The target is a YbjN domain-containing protein from Xanthomonadaceae.

Target sequence: MKKYVTGMMAACLLGCMAGTTFAGEPDAAVGRLLDSLEYKYEVDDDGDYRMVFDMEDARTQLVFVRSSVETYGSHRIREIWSPGYKSSGPQLPALVANRLLEDSNDSKLGSWVKQGDMAMFVVKIDADAKAEVLSDAIDAAIKSADAIELELTAKDEY

Starting minibinder: QSSSELAAELLAELRKGLFKIKPLTPEKVKELAKTEEGRKALEKYAKMQEKMEKGGEIWKSLKRR

This is the structural model for those sequences.
């Protein structure tokens, strides 16, 4: 039978949660990593990090790093999101959706998700990853999202 | 400081990613606008500022949860 932490140990866990998973609080570890990379960012009301990067051919790209850490079993997950496409209605056109699935299959790091009427490229890394891993995840997200936006729309909205 | 030097500095700053850059003063904008390089740097600055602001609206509307 698996052992569970009792009420006394739960009080200790509350202290730990206050340091990294507070809703609306930026994760200071992310901020320190971005600072060490000399990346410029803004922090929103939810504590999430927002950046715009210079890309090739006078293009630019948005990217977000969530402060919230997702948990699945033993994995603690940092999410990096970059937008690539917005549909005019609530659904992605079938041709777009199939292209995004194919692009995800071709990607070495990350994949496309549909969030409402947006297609977002998402990279998931260890929440305790160091600066090099975080910068690689950001790089993968912005390159994939920018390339798809260019291919599908020829615009530079995101 | 010359328009070309201002443009080079602005572009170098923008390559590190957009942040809350001090607003360009009207005087600096006027100086940058004197050359093609400066006008292109101003356009890129404005584009990146707009995208950063719109990015905030996009992320908020998605409501991850």
């Amino acid at each position: 039978m698996k052992k569970y932490v009792t009420g006394m140990m739960a009080a200790c866990l509350l202290g730990c949660m206050a340091g990294t998973t507070f809703a609306g609080e930026p994760d200071a570890a992310v901020g320190r990593l971005l600072d060490s990379l000399e990346y410029k960012y803004e922090v929103d009301d939810d504590g999430d990090y927002r950046m715009v990067f210079d890309m090739e051919d006078a293009r630019t790209q948005l990217v977000f790093v969530r402060s919230s850490v997702e948990t699945y079993g033993s994995h603690r997950i940092r999410e990096i999101w970059s937008p690539g496409y917005k549909s005019s209605g609530p659904q992605l056109p079938a041709l777009v959706a199939n292209r995004l699935l194919e692009d995800s299959n071709d990607s070495k790091l990350g994949s496309w998700v549909k969030q409402g009427d947006m297609a977002m490229f998402v990279v998931k890394i260890d929440a305790d990853a160091k600066a090099e891993v975080l910068s690689d995840a950001i790089d993968a997200a912005i390159k994939s999202a920018d390339a798809i936006e260019l291919e599908l729309t020829a615009k530079d909205e995101y | 400081q010359s328009s070309s030097e201002l443009a080079a500095e602005l572009l170098a700053e923008l390559r590190k990613g957009l942040f809350k850059i001090k607003p360009l003063t009207p005087e600096k904008v006027k100086e940058l606008a004197k050359t093609e390089e400066g006008r292109k740097a101003l356009e890129k600055y404005a584009k990146m500022q707009e995208k950063m602001e719109k990015g905030g609206e996009i992320w908020k509307s998605l409501k991850r949860r």

Every structure and outcome here is a computed prediction, untested by experiment.

## Step 1

Q: What does L18F/F19A/E43K/I58M do to the starting binder?

A: It is predicted to be neutral, so the start remains the incumbent. Binder I58, in helix 3, rests against target Y158; the longer, flexible methionine also reaches target F64, P83 and M118. Binder F18 adds a backbone hydrogen bond to target V52. More contact does not guarantee a gain.

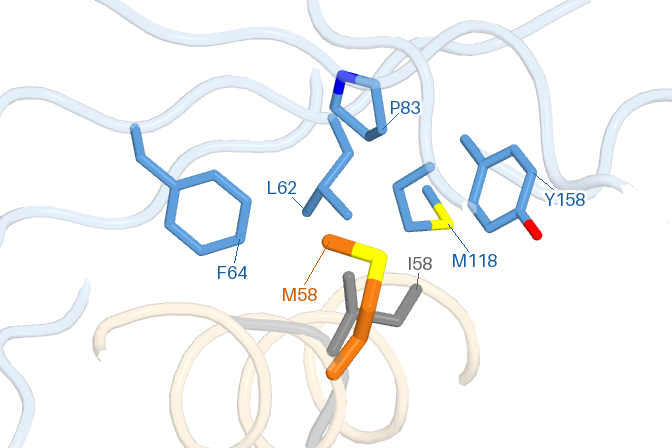
I58M near target F64, P83, M118 and Y158, with the old side chain gray, the new orange and target residues blue. In every panel, a dashed line is a polar contact in that particular model; some don't hold up in repeat predictions, and the text doesn't count them.

## Step 2

Q: How does A12E/I58M compare?

A: The modelled interaction is about the same, and neither edit is kept. Binder M58 finds the same hydrophobic patch, while position 12 in helix 1 makes no lasting contact.

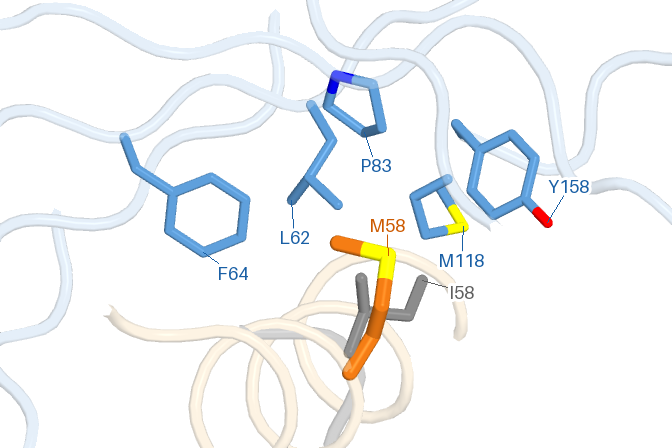
I58M beside target F64, P83, M118 and Y158.

## Step 3

Q: What about F19P/T35S?

A: These loop edits are predicted to be tolerated, without displacing the incumbent. Binder position 19 only grazes target K40 either way, and position 35 stays off the interface.

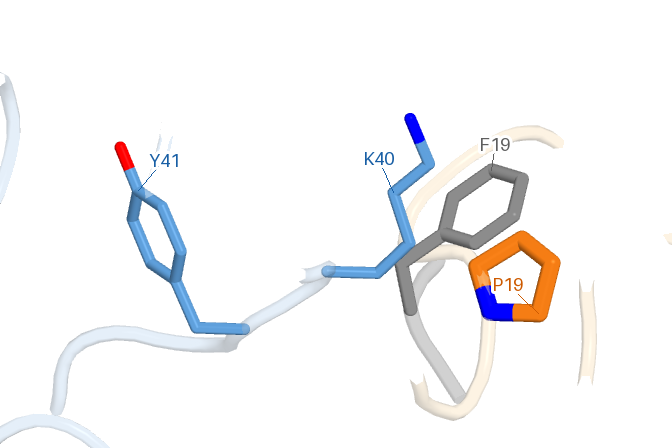
F19P near target K40 and Y41.

## Step 4

Q: What follows from L18Y/K51Y/G55V/R64Y?

A: A far poorer predicted binder, which is discarded. In the incumbent's helix 3, K51 hydrogen-bonds to target T60 and forms a salt bridge with target D156, while G55 lies close to the target surface. Losing the charge and adding bulk could both hurt, but the variant cannot be placed reliably.

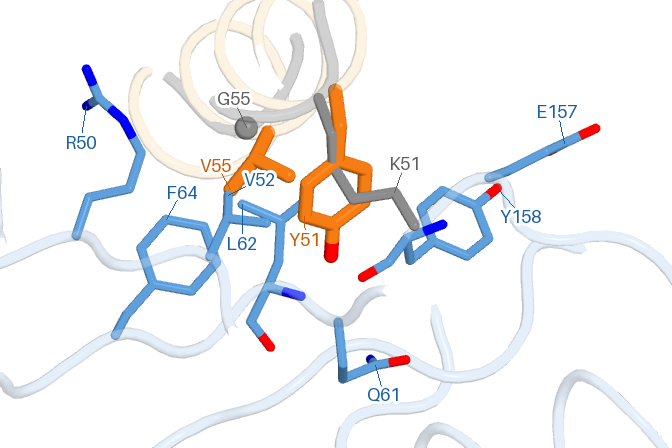
K51Y/G55V laid onto the earlier pose, near target R50, V52, L62 and Y158.

## Step 5

Q: Where does R15K/F19P/K22E/I58M lead?

A: The modelled interaction gets stronger, and all four edits enter the incumbent. Binder M58 covers target F64, P83, M118 and Y158, and binder K60 gains a salt bridge to target D45. Both also appear in step 1 without benefit, and the other edited residues touch little or nothing, so the contacts leave this gain unexplained.

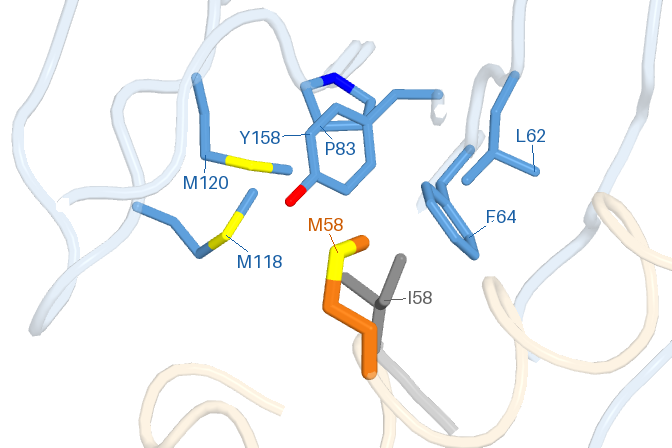
I58M among target F64, P83, M118 and Y158.

## Step 6

Q: How does the new incumbent respond to I21A/W59F?

A: The pair is computed to be unfavorable and is dropped. Binder W59, in helix 3, hydrogen-bonds to target D48 and nestles against target F64, R66, W81 and M120. Phenylalanine, smaller and lacking the indole NH, loses the bond and the M120 contact. That is the likely cost, since binder position 21 has no stable partner.

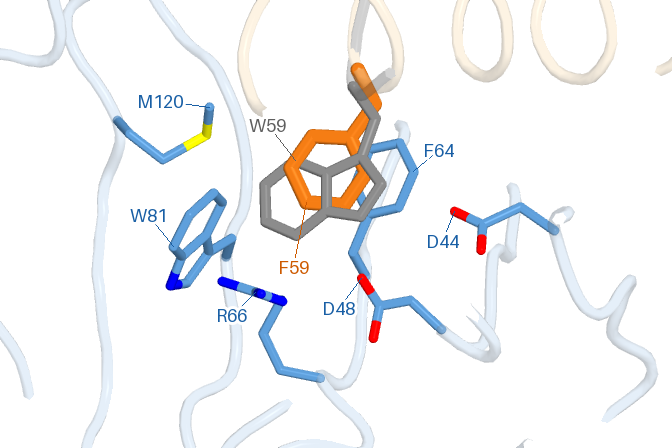
W59F amid target D48, F64, R66, W81 and M120.

## Step 7

Q: And P19K/W59F?

A: It is predicted to be strongly deleterious, so the incumbent stands. Binder K19 now leans on target K40 and Y41, but F59 lacks the hydrogen bond to target D48, and both binder F59 and L62 miss target M120. The new loop contacts apparently cannot compensate.

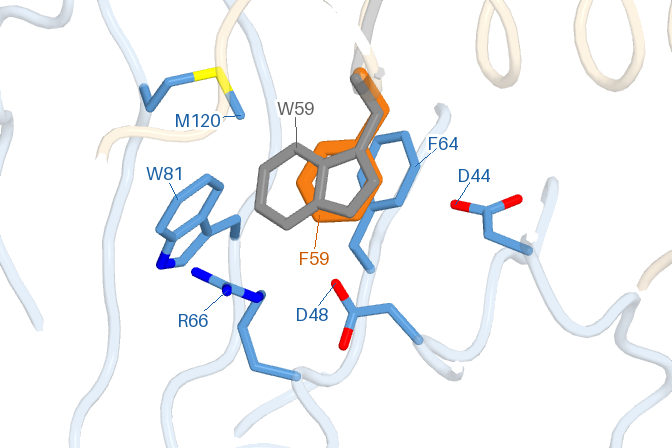
W59F with target D48, F64, W81 and M120.

## Step 8

Q: What would you expect of K15R/P19A?

A: Its predicted effect is neutral, and it is not kept. In helix 1, binder R15 forms a salt bridge with target D54. Binder A19 meets target Y41 and E42, while binder M52 loses its contact with E42. The gains and the loss may offset each other.

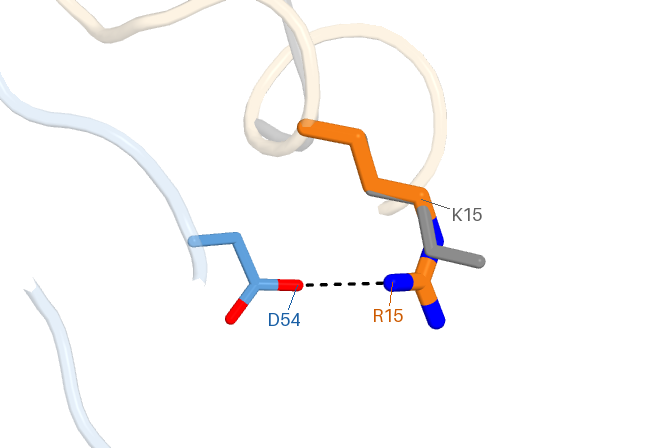
K15R next to target D54.

## Step 9

Q: How does E43K/W59F fare?

A: The modelled interaction gets much weaker, and the pair is rejected. Of tryptophan's partners, binder F59 retains only target F64, which binder M58 now loses. Binder position 43 has no steady contact, so suspicion again falls on the smaller ring.

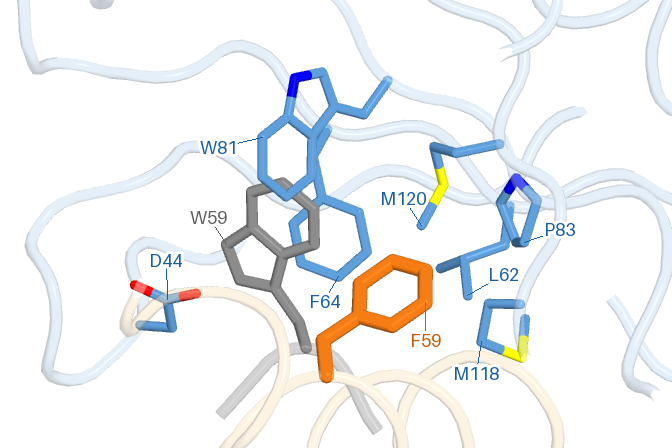
W59F near target F64, W81 and M120.

## Step 10

Q: What happens with P19R/G55F/M58F/L62R?

A: The set is predicted to be severely damaging and is set aside. The incumbent's L62, in the terminal loop, lies against target Q115, M118 and M120, a largely nonpolar surface that may not suit arginine. New rings at binder positions 55 and 58 might also crowd the interface. Without a trustworthy pose, these remain guesses.

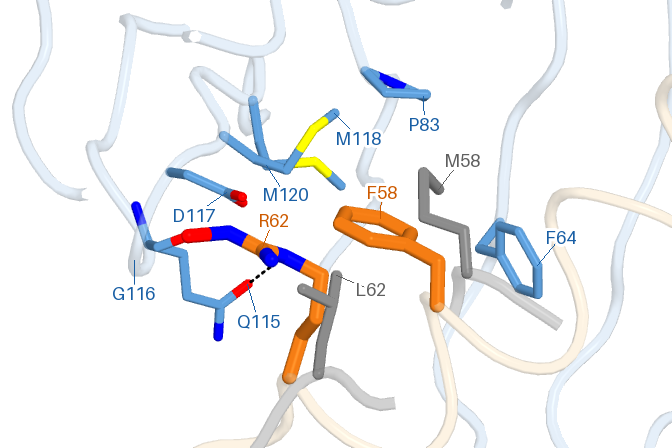
M58F/L62R near target F64, P83, Q115, M118 and M120.

## Step 11

Q: What comes of K16Y/K51Y/M52Q/G55Y?

A: It is computed to be highly unfavorable; the incumbent stays. The edits remove the lysines that pair with target E38 and D156, put a polar side chain where methionine meets target M51 and V52, and enlarge binder G55. No dependable pose emerges to separate these possible causes.

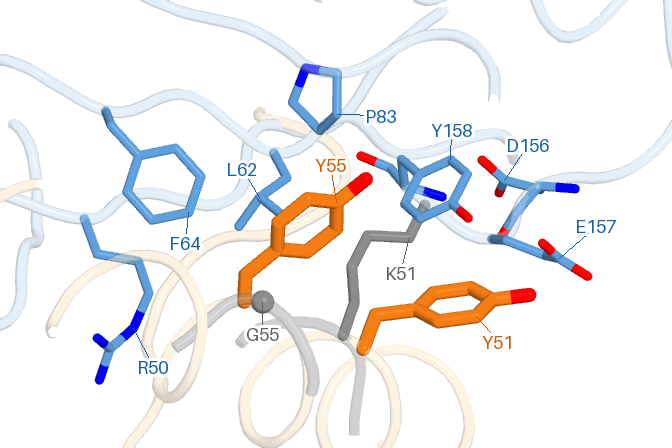
K51Y/G55Y laid onto the earlier pose, near target R50, F64, D156 and Y158.

## Step 12

Q: What is the effect of G56P/W59F?

A: This is a much poorer predicted binder, also dropped. Besides removing tryptophan's hydrogen bond to target D48, it puts proline, which lacks a backbone NH, inside helix 3. Distortion is plausible, though the variant's placement is uncertain.

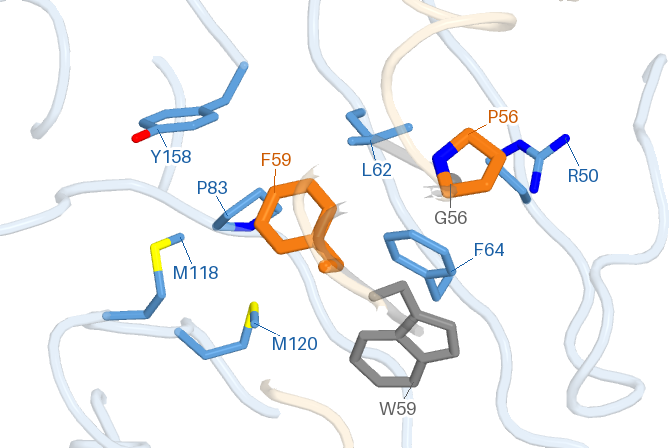
G56P/W59F near target R50, F64 and M120.

## Step 13

Q: And if the pair is M48W/W59F?

A: The modelled interaction gets far weaker, and neither edit survives. Binder M48 sits against target V52 and T60, where a rigid indole may not fit. With W59F also present and no reliable pose, its share of the loss is unknown.

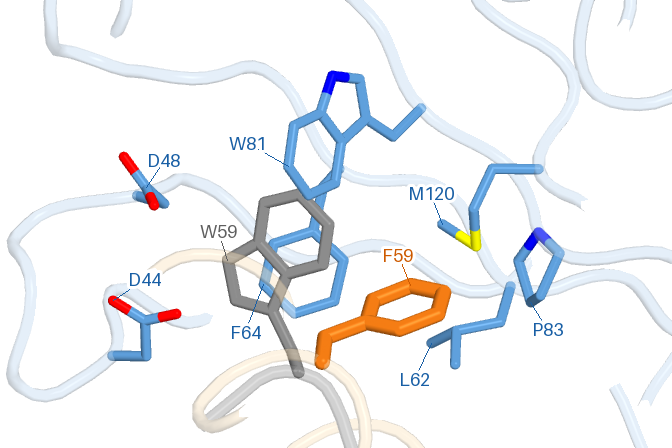
W59F beside target D48, F64, W81 and M120.

## Step 14

Q: What does P23M/L62I bring?

A: A far better predicted binder, which becomes the incumbent. Binder I62 touches target Q115, M118 and M120, just as leucine does, and binder M23 has no steady contact. Elsewhere, binder L14 and K15 gain hydrogen bonds to the backbone of target D54 and M55, respectively, and binder M48 reaches D54. Beta-branched isoleucine or the loss of a rigid loop proline may reseat the binder, but neither edit is isolated.

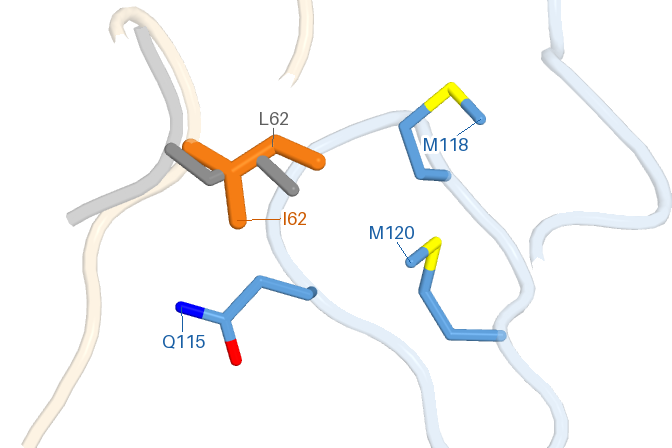
L62I against target Q115, M118 and M120.

## Step 15

Q: How does L14F/K15N/K20R/R64L compare with this incumbent?

A: It is predicted to be deleterious and is not adopted. Binder N15 loses lysine's salt bridge to target D54 and hydrogen bond to target M55, and binder R20 trades a salt bridge with target E42 for a bond to the backbone of target Y41. These losses may outweigh removing binder R64's positive charge from beside target R66.

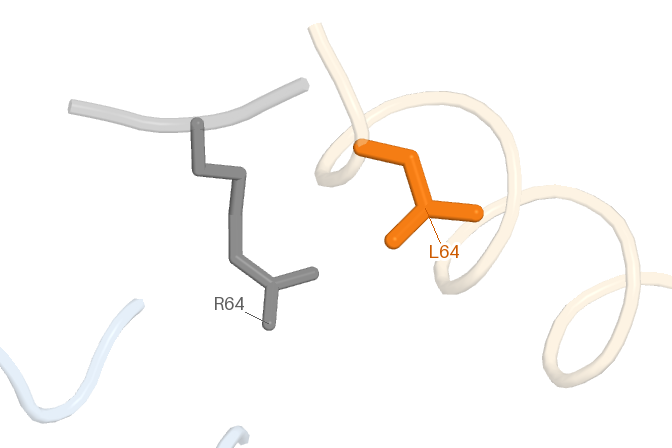
R64L, with the old binder laid onto the new pose and no target residue near enough to draw.

## Step 16

Q: What about K15R/G56A/K63L/R64K?

A: The modelled interaction gets weaker, leaving the incumbent in place. Binder K64 gains salt bridges with target D46 and D48, and binder A56 meets target R50. But binder R15 merely brushes target F53 and D54. Arginine keeps the charge, yet here seems unable to reproduce lysine's geometry.

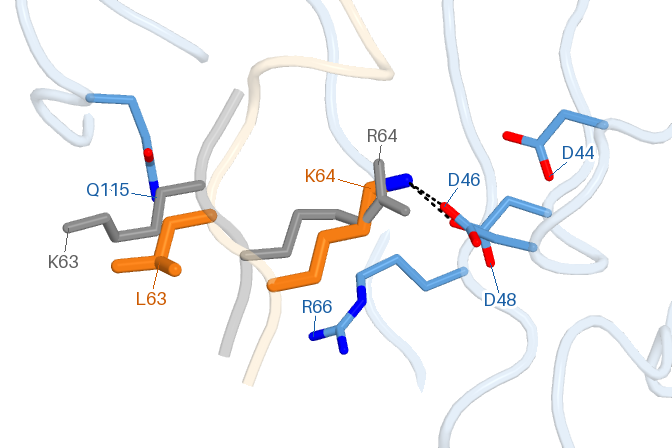
K63L/R64K near target D46, D48, R66 and Q115.

## Step 17

Q: Where does K51I/G55Y take the design?

A: It is computed to be very unfavorable and is rejected. Binder I51 keeps only the contact with target V52, having no amine to bond with target T60 or D156. Binder Y55 touches target L62, while binder M52 loses its backbone hydrogen bond to target R50. Both lost polar bonds and added bulk could contribute.

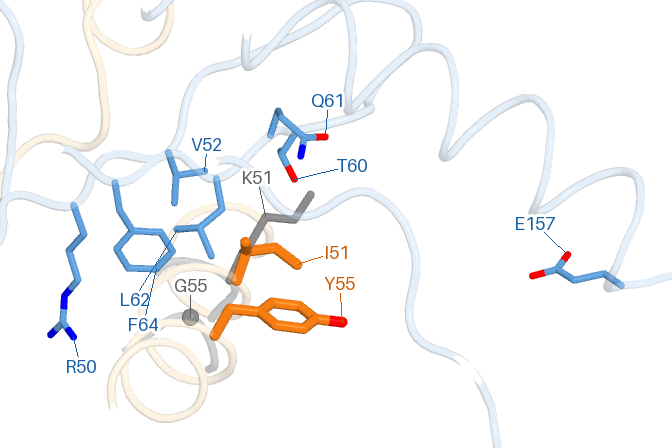
K51I/G55Y among target R50, V52, T60 and L62.

## Step 18

Q: What results from K15R/L18F/P19A/I62L?

A: It is predicted to be highly damaging, and the incumbent holds. Binder R15 loses lysine's bonds to target D54 and M55, and binder L14 and M48 also let go of D54. Backbone hydrogen bonds from binder F18 to target V52 and binder L62 to target Q115 apparently fall short. This fits a preference for isoleucine at binder position 62 without proving it.

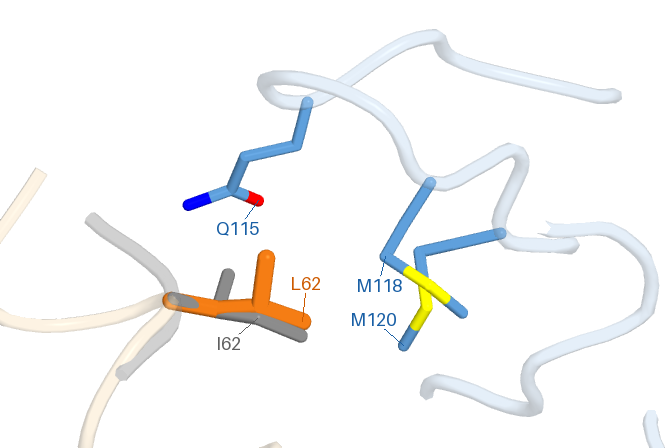
I62L beside target Q115, M118 and M120.

## What the target wants

The best design comes from step 14. It carries R15K/F19P/K22E/P23M/I58M/L62I and is a far better predicted binder than the start.

Final sequence: QSSSELAAELLAELKKGLPKIEMLTPEKVKELAKTEEGRKALEKYAKMQEKMEKGGEMWKSIKRR

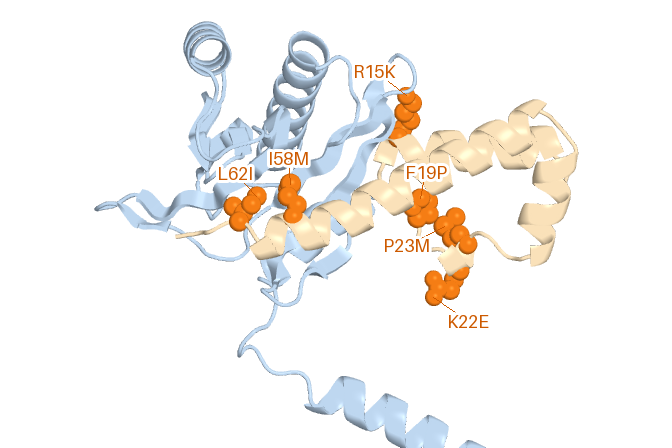
The final complex, with the target pale blue, the binder pale orange and side chains that differ from the start as orange spheres.

The predictions favor a binder that combines lysines facing the target's acidic residues with hydrophobic side chains on its nonpolar surface. In helix 3, binder K51 bonds to target T60 and D156, and binder W59 offers a broad ring to target F64, W81 and M120 and a hydrogen bond to target D48. Binder M48 and M52 cover target V52, while binder M58 and I62 gather around target M118. Binder K15 and K44 pair with target D54, K16 with target E38, and K20 with target E42.

Because the edits come in groups, each preference is an inference. The predictions argue against shrinking binder W59 to phenylalanine, replacing K51 or a well-seated K15, putting bulk at G55 or proline at G56, and placing arginine at position 62. Extra contacts elsewhere do not appear to make up for disturbing these positions.